# Designing a Helical Minibinder Against a Death Domain Surface

The surface at stake here is a shallow, mixed patch on a small helical protein. One side is a loop rich in proline and small nonpolar residues, with a histidine at its edge. Beside it, a helix offers an arginine and glutamines, and a nearby tyrosine adds an aromatic face. A short acidic stretch closes the far side. A binder must therefore satisfy greasy, aromatic and charged neighbours at once.

The target is a death domain-containing protein from the sponge *Amphimedon queenslandica*. Death domains are helical bundles that commonly mediate protein-protein interactions.

Target sequence: IKDLDIVIKELITNQHLPSAVWQRLGLQLGLYYEPRLVDIDEKHRGDPVKCFYECMSAWLKGEDKVREKGDPSWSSLATALDAIEEKSIASYIRDKYPHS

The binder is a 91-residue minibinder that meets the target with its first two helices.

Starting binder sequence: SNKKRRRRKRMKKIMDRLAVKISKKAVALEPLGEKTESEKVKALAKKGLKLEAEANRLLREMYRTFNYDDIPRVRELEKEIEAILKEVKAQ

Co-folded model of the target and the binder:
């Protein structure tokens, strides 16, 4: 998993995940609430899609505690989606991107 | 069809606002349930996070289908989550 645009397309465009859940997802992916998620929210106040983009970008870069939870991958994304009760999206991701 | 597009755009704005309100409350609620030793607070936090998940499921269906019948239910879920968060904070 390398392409931020593909991740965003799968989650928001294809699966209709509300972009507003980006902090919930970021926490499960290993990003710090303070200062990172708070700073992203302040920087792009009122624009959850931009917040979502920046949050996923930080994840793909392995920021904060991301690598302690596992290198960024479709599998680790699906695990994080399960943790916020997005089980149908997690299943979709696992089916489309097995072992990657 | 311009009327349909204007209505869809208006409804999307309503849904986006609800999604933000719900997610902010869930972000506040989750650590309160994790940090506590109170089984009551843990159960309330778990309930609130399941309500968030149900609200998000309904929002996804509405984004996908353009059937907005469940907006009142999502508003109700938002108020329930708010009430749970207030109760947890009062503990």
């Amino acid at each position: 998993i390398k392409d931020l645009d593909i991740v965003i397309k799968e989650l928001i465009t294809n699966q209709h995940l509300p972009s507003a859940v980006w902090q919930r997802l970021g926490l499960q992916l290993g990003l710090y609430y303070e200062p990172r998620l708070v700073d992203i929210d302040e920087k792009h106040r009122g624009d959850p899609v931009k917040c979502f983009y920046e949050c996923m970008s930080a994840w793909l870069k392995g920021e904060d505690k991301v690598r302690e939870k596992g290198d960024p991958s479709w599998s680790s994304l699906a695990t994080a989606l399960d943790a916020i009760e997005e089980k149908s999206i997690a299943s979709y991701i696992r089916d489309k991107y097995p072992h990657s | 069809s311009n009327k349909k597009r204007r209505r869809r755009k208006r409804m999307k704005k309503i849904m986006d606002r609800l999604a933000v309100k719900i997610s902010k409350k869930a972000v506040a609620l989750e650590p309160l349930g994790e940090k506590t030793e109170s089984e009551k607070v843990k159960a309330l936090a778990k309930k609130g996070l399941k309500l968030e998940a149900e609200a998000n499921r309904l929002l996804r269906e509405m984004y996908r289908t353009f059937n907005y019948d469940d907006i009142p239910r999502v508003r109700e879920l938002e108020k329930e989550i708010e009430a749970i968060l207030k109760e947890v904070k009062a503990q």

Every structure and every binding outcome below was computed by a model; nothing was measured.

In the starting design, helix 1 of the binder set V20 and S23 against the target's A20, and V27 against the target's Q23, R24 and Y33. On helix 2, the binder's E52 paired with the target's R24, N56 and L59 lay against P18, and R60 reached H16, L17, P18 and I89 while pairing with E86. Y63 and R64 covered H16. Each candidate below changed the best design so far, and an edit was kept only if the predicted binding improved.

## V20T

The first candidate replaced V20, on helix 1 of the binder, with threonine. Affinity of the binder for the target following V20T, with the starting design as reference, was predicted to increase, and the edit was carried forward. V20 had rested against the target's A20; T20 made only faint contact with A20 and P48. Elsewhere, the binder's D16 gained contact with P48, while S23, L59 and R60 each lost a packing contact. Threonine is close to valine in size but more polar. The contacts, thinner overall, do not explain the gain.

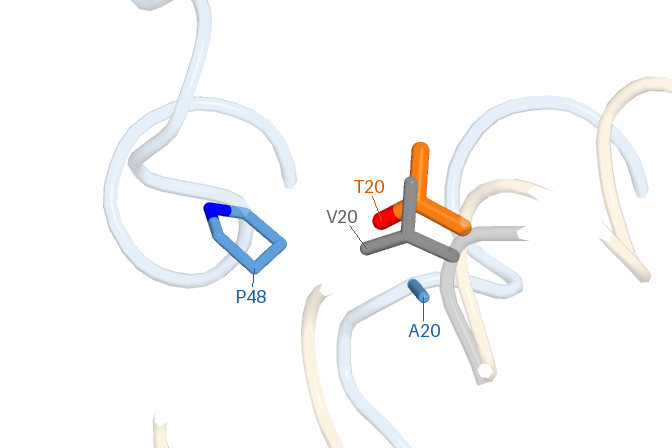
V20T on the binder, with the old side chain in gray, the new one in orange and the target's A20 and P48 in blue. Dashes in these pictures mark polar contacts in a single prediction; only those that persist from model to model count as bonds in the text.

## A28Q

The next candidate changed A28, also on helix 1, to glutamine. With A28Q, binding came out about equal to that of the best design so far in the model, so the edit was not kept. Neither the small alanine nor the longer, polar glutamine had a lasting contact with the target. L59 and R60 of the binder recovered contacts with the target's P18 and L17, but without a predicted benefit. The likely reason for the flat result is that this side chain lies outside the interface.

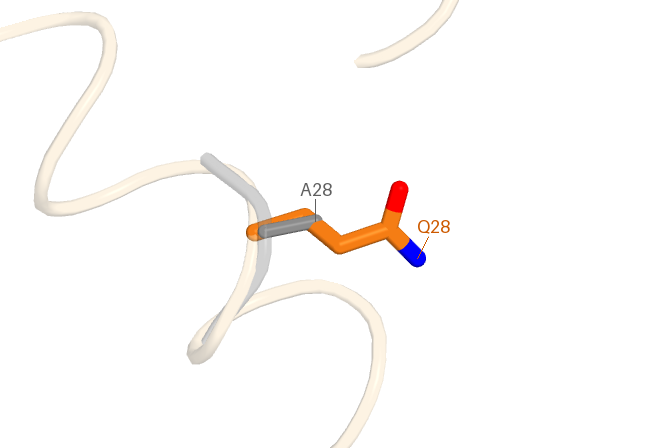
A28Q on the binder, with no target residue close enough to be drawn.

## P31L

This candidate replaced P31, towards the end of helix 1, with leucine. P31L in the binder was expected to raise affinity for the target, and it joined V20T in the best design so far. The proline had made no lasting contact, whereas L31 settled against the target's L27 and Y33. Next to it, the binder's E30 now formed a salt bridge with R24 and a hydrogen bond to Q28, and S23 regained its packing on the target's A20. D16 lost its contact with P48. A plausible reason for the gain is that leucine gave the target's leucine and tyrosine a flexible nonpolar partner.

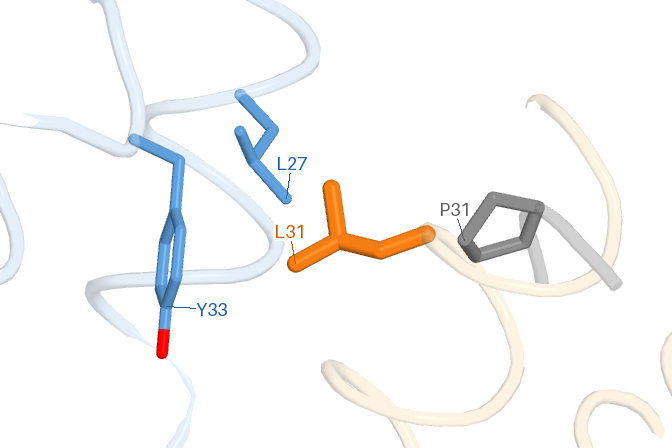
P31L on the binder, beside the target's L27 and Y33.

## K50I + E52L + R64H

Three edits on helix 2 came together here: K50 to isoleucine, E52 to leucine and R64 to histidine. Summary for K50I + E52L + R64H: a large predicted setback, and the set was dropped. Before the change, K50 formed a salt bridge with the target's E85, E52 paired with R24, and R64 lay against H16. Afterwards the model could not place any of the three new side chains reliably. The loss of two charged pairings to nonpolar residues may have contributed, but the candidate cannot show how much each edit cost.

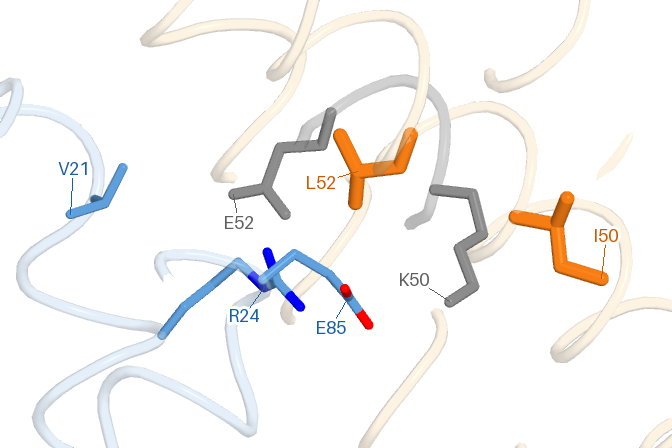
K50I and E52L on the binder, near the target's V21, R24 and E85.

## R64A

Here R64, on helix 2, was cut back to alanine by itself. Affinity of the binder for the target following R64A, with the best design so far as reference, was predicted to be maintained, and the arginine stayed. Both the long, charged side chain and the short alanine touched the target's H16. The arginine had no charged partner on the target, which may be why losing its charge and length cost nothing noticeable.

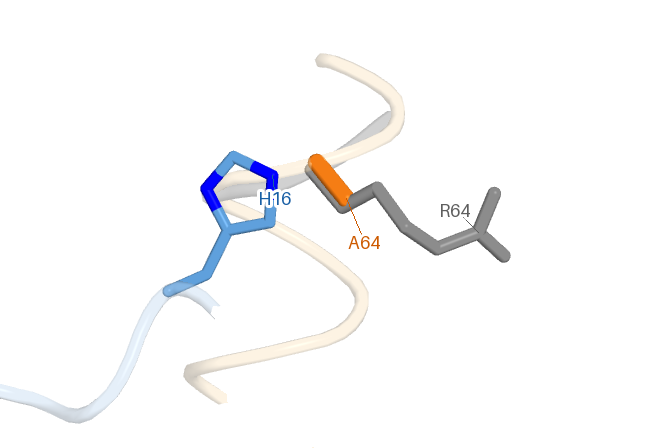
R64A on the binder, beside the target's H16.

## S23D + E30A + L49F

This candidate combined S23D and E30A on helix 1 with L49F on helix 2. With S23D + E30A + L49F, binding was predicted to come out weaker than for the best design so far, and none of the edits was kept. S23 had hydrogen-bonded to the backbone of the target's A20; D23 bonded instead to the backbone of Q23 and R24 and packed against A20 and V21. A30 lost the glutamate's salt bridge with R24 and its hydrogen bond to Q28, keeping only a faint touch on R24. F49 leaned more firmly on R24 than the leucine had. The binder's K50 also lost its salt bridge with E85, and Y63 its contact with H16. The lost charge pairings may outweigh the new contacts, but the three edits cannot be separated.

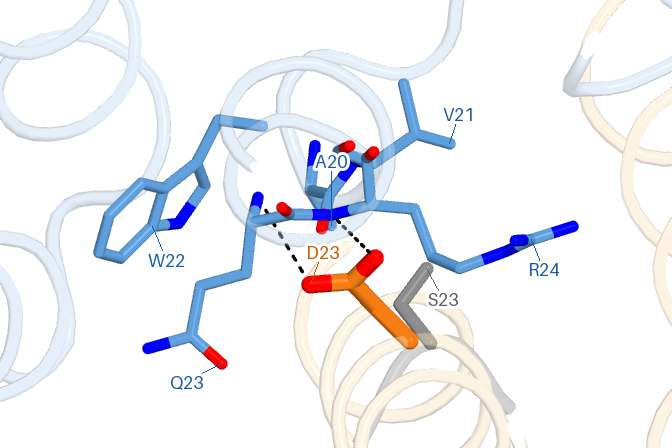
S23D on the binder, near the target's A20, V21, W22, Q23 and R24.

## V88A

V88, on helix 3 of the binder, was trimmed to alanine. V88A in the binder was expected to leave affinity for the target intact, and the valine was retained. Neither side chain had a lasting contact with the target, and no other contact shifted. Helix 3 sits behind the two helices that form the interface, so a modest loss of bulk there probably had little to act on.

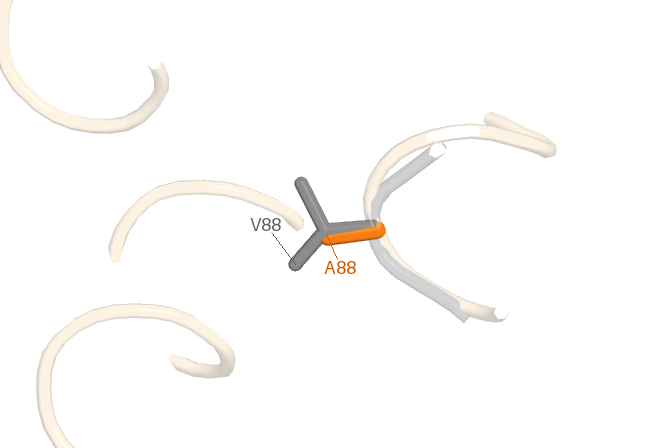
V88A on the binder, with no target residue close enough to be drawn.

## E30K

This candidate reversed the charge at position 30 of helix 1, from glutamate to lysine. Summary for E30K: a neutral change by prediction, so E30 stayed in the best design so far. The glutamate had formed a salt bridge with the target's R24 and a hydrogen bond to Q28. The lysine kept the bond to Q28 but placed a positive charge near the positive R24. That swap looks unfavourable on paper, yet it carried no predicted penalty. One inference is that the E30 pairing contributed little, perhaps because the binder's E52 also engaged R24.

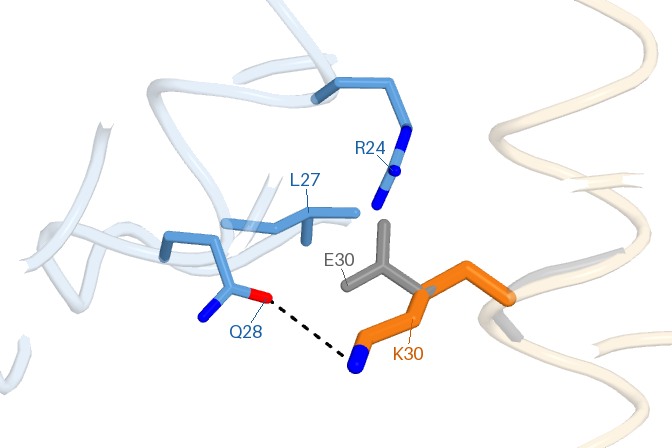
E30K on the binder, near the target's R24, L27 and Q28.

## R60H

R60, in the middle of the helix 2 contact surface, was changed to histidine. Affinity of the binder for the target following R60H, with the best design so far as reference, was predicted to decrease sharply, and the arginine was kept. R60 had packed against the target's H16, L17 and I89 while forming a salt bridge with E86. H60 kept only a hydrogen bond to E86 and gained contact with P18, and the binder's N56 lost its own hold on P18. Histidine is shorter than arginine and mostly uncharged at neutral pH, so it probably could not cover the nonpolar residues and pair fully with E86 at once.

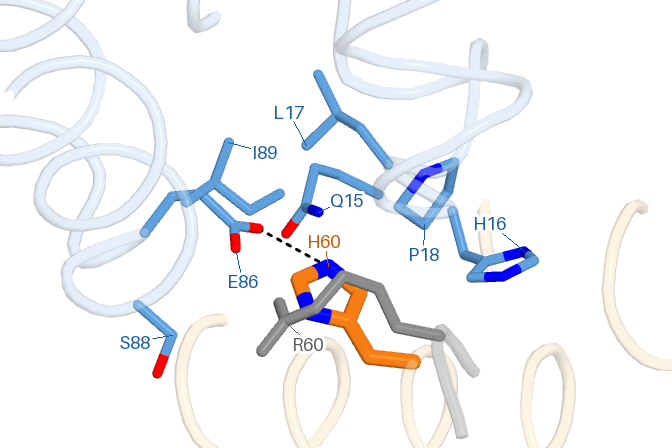
R60H on the binder, among the target's Q15, H16, L17, P18, E86, S88 and I89.

## A26P + E52V + R64I

Three edits were again combined: A26P on helix 1, with E52V and R64I on helix 2. With A26P + E52V + R64I, binding was predicted to come out far weaker than for the best design so far, and the set was discarded. A26 and E52 had both contacted the target's R24, E52 through a salt bridge as well, and R64 had covered H16. None of the replacements could be placed reliably. Proline tends to disrupt a helix, and valine cannot pair with an arginine, so either edit could have done harm; the candidate does not say which did.

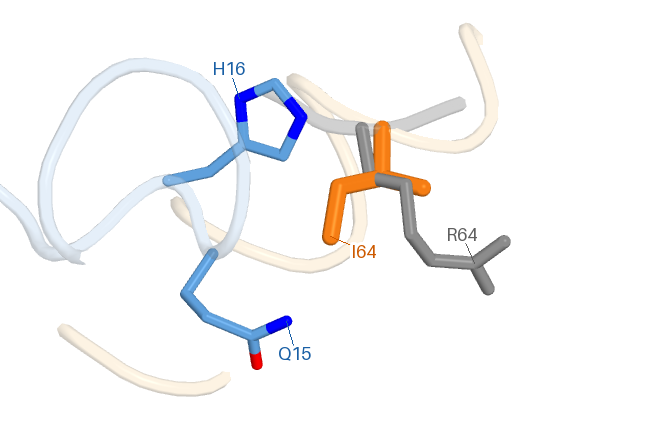
R64I on the binder, near the target's Q15 and H16.

## R7K + E30K + L59F

This candidate joined R7K and E30K on helix 1 with L59F on helix 2. R7K + E30K + L59F in the binder was expected to raise affinity for the target, and all three edits entered the best design so far. Position 7 had no lasting contact before or after. K30 again sat near the target's R24, this time without the glutamate's salt bridge or its bond to Q28. F59 took over the leucine's place against P18, D16 regained contact with P48, and S23 lost its packing on the target's A20. The larger aromatic ring against proline is a reasonable candidate for the gain, but L59F was not tested alone.

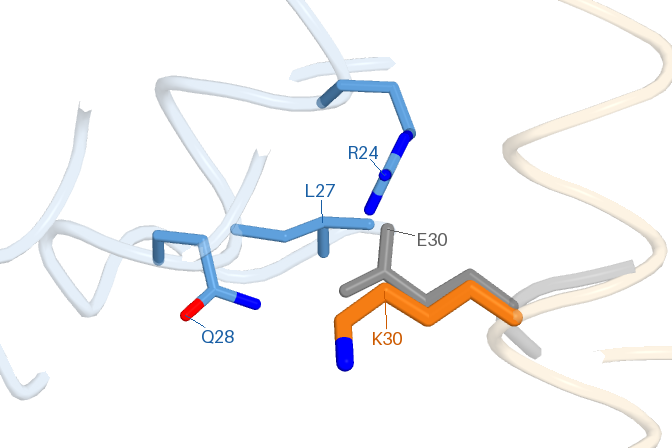
E30K on the binder, near the target's R24, L27 and Q28.

## K30E

Here the new lysine at position 30 was returned to glutamate, with R7K and L59F left in place. Summary for K30E: a neutral change in the model, and K30 remained. E30 restored the salt bridge with the target's R24 and the hydrogen bond to Q28, again without a predicted benefit. Position 30 thus seems indifferent to charge in both backgrounds, which suggests that the preceding gain came from R7K, L59F or the two together.

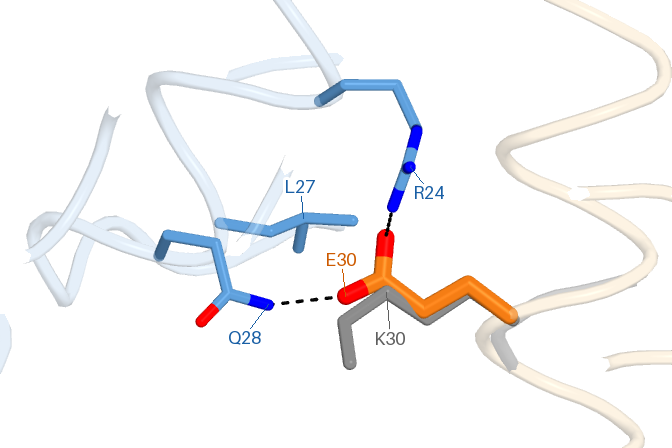
K30E on the binder, near the target's R24, L27 and Q28.

## R64A in the updated design

The alanine edit at position 64 was repeated on the updated design. Affinity of the binder for the target following R64A, with the best design so far as reference, was again predicted to be maintained, and R64 stayed. Alanine still touched the target's H16, as the arginine did. The new phenylalanine nearby on helix 2 did not make the position more demanding.

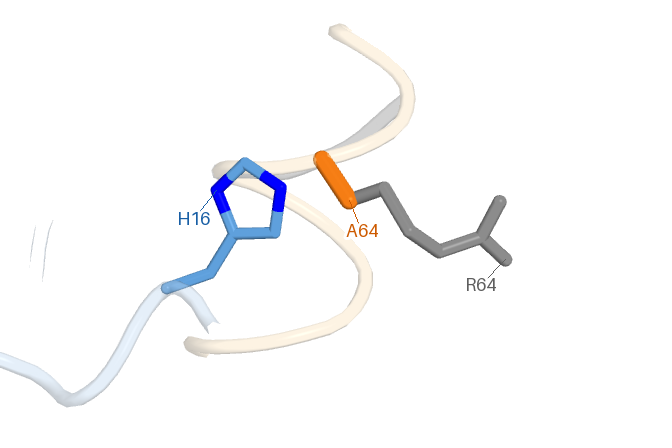
R64A on the updated binder, beside the target's H16.

## R64K

The same position was then given a lysine, which keeps the positive charge. With R64K, predicted binding came out about equal to that of the best design so far, and the edit was not adopted. K64 stayed against the target's H16, though the binder's Y63 lost its contact there. Since alanine and lysine both matched arginine, neither charge nor length appears to matter much here.

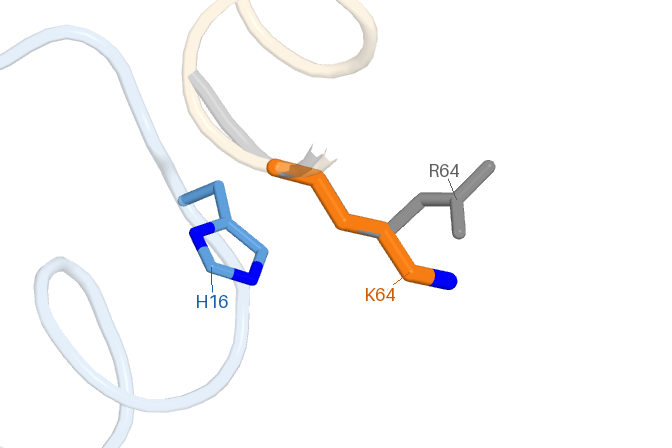
R64K on the binder, beside the target's H16.

## V27E

V27, at the heart of the helix 1 contact, was changed to glutamate. V27E in the binder was expected to lower affinity for the target by a large margin, and the valine was kept. V27 had packed against the target's Q23, R24 and Y33. E27 formed a salt bridge with R24 and touched L27, but lost Q23 and Y33. The binder's L31 also lost Y33, E52 its packing on R24, and A53 its contact with E85. A charged side chain probably suits this partly nonpolar pocket poorly, and one new salt bridge did not make up for it.

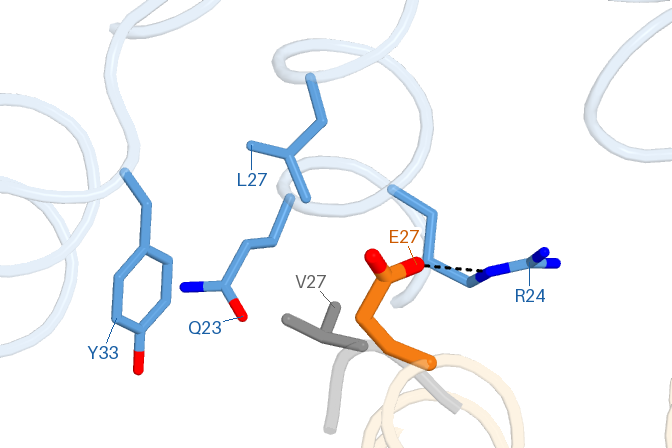
V27E on the binder, near the target's Q23, R24, L27 and Y33.

## V27I

The same valine was finally changed to isoleucine, which is nonpolar but slightly larger. Summary for V27I: a predicted setback, though a smaller one than V27E, and V27 stayed. Isoleucine touched the same target residues, Q23, R24 and Y33, so the contacts do not explain the loss. The extra bulk may fit less comfortably.

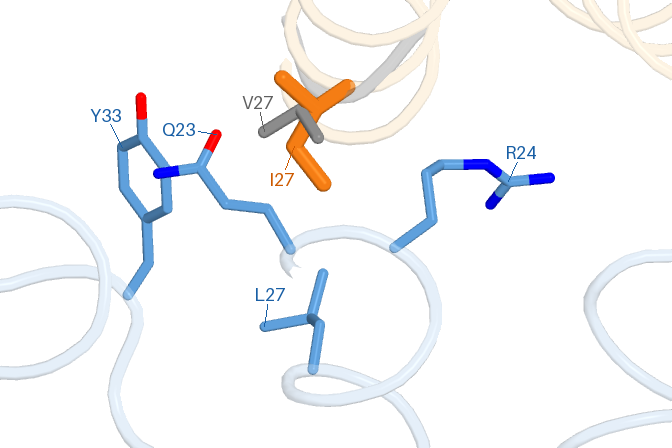
V27I on the binder, near the target's Q23, R24, L27 and Y33.

## The Final Design

The best design overall was the one carrying V20T, P31L, R7K, E30K and L59F, with predicted binding far better than that of the start.

Final binder sequence: SNKKRRKRKRMKKIMDRLATKISKKAVALKLLGEKTESEKVKALAKKGLKLEAEANRLFREMYRTFNYDDIPRVRELEKEIEAILKEVKAQ

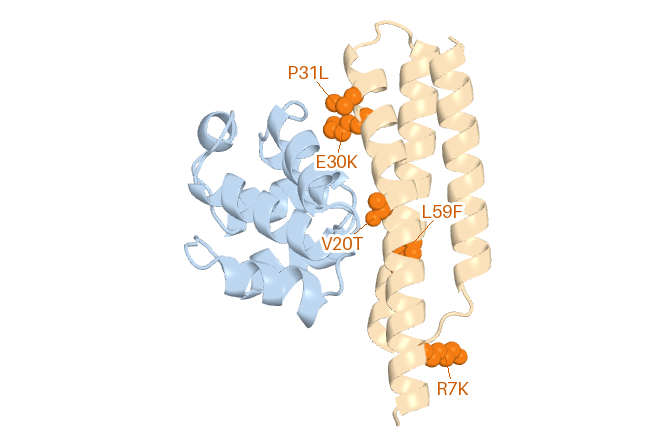
The whole final complex, with the target in pale blue, the binder in pale orange and the side chains changed from the start as orange spheres.

## What This Target Wants From a Binder

The predictions favor a compact nonpolar residue at binder position 27, facing the target's Q23, R24 and Y33. Valine did better than isoleucine and far better than glutamate. Nearby, they favor leucine over proline at position 31, where it can reach Y33.

On helix 2, they strongly favor arginine over histidine at position 60, where it spans H16, L17 and I89 and pairs with E86. Glutamate at position 52 appears worth keeping as the partner of R24: both candidates that replaced it with a nonpolar residue fell far behind, although other edits came along each time. Phenylalanine at position 59, against P18, is promising but was never isolated.

Other positions look forgiving. Position 64 accepted arginine, alanine or lysine beside H16, and position 30 accepted either charge near R24. Positions 28 and 88, away from the target, offered no gain from the edits tried. Threonine was favored over valine at position 20, for reasons the contacts leave open.

What the predictions advise against is putting a charge at position 27, shortening the arginine at position 60, or judging an edit by its contact count alone. New salt bridges did not always help, and some gains came without an obvious contact to explain them.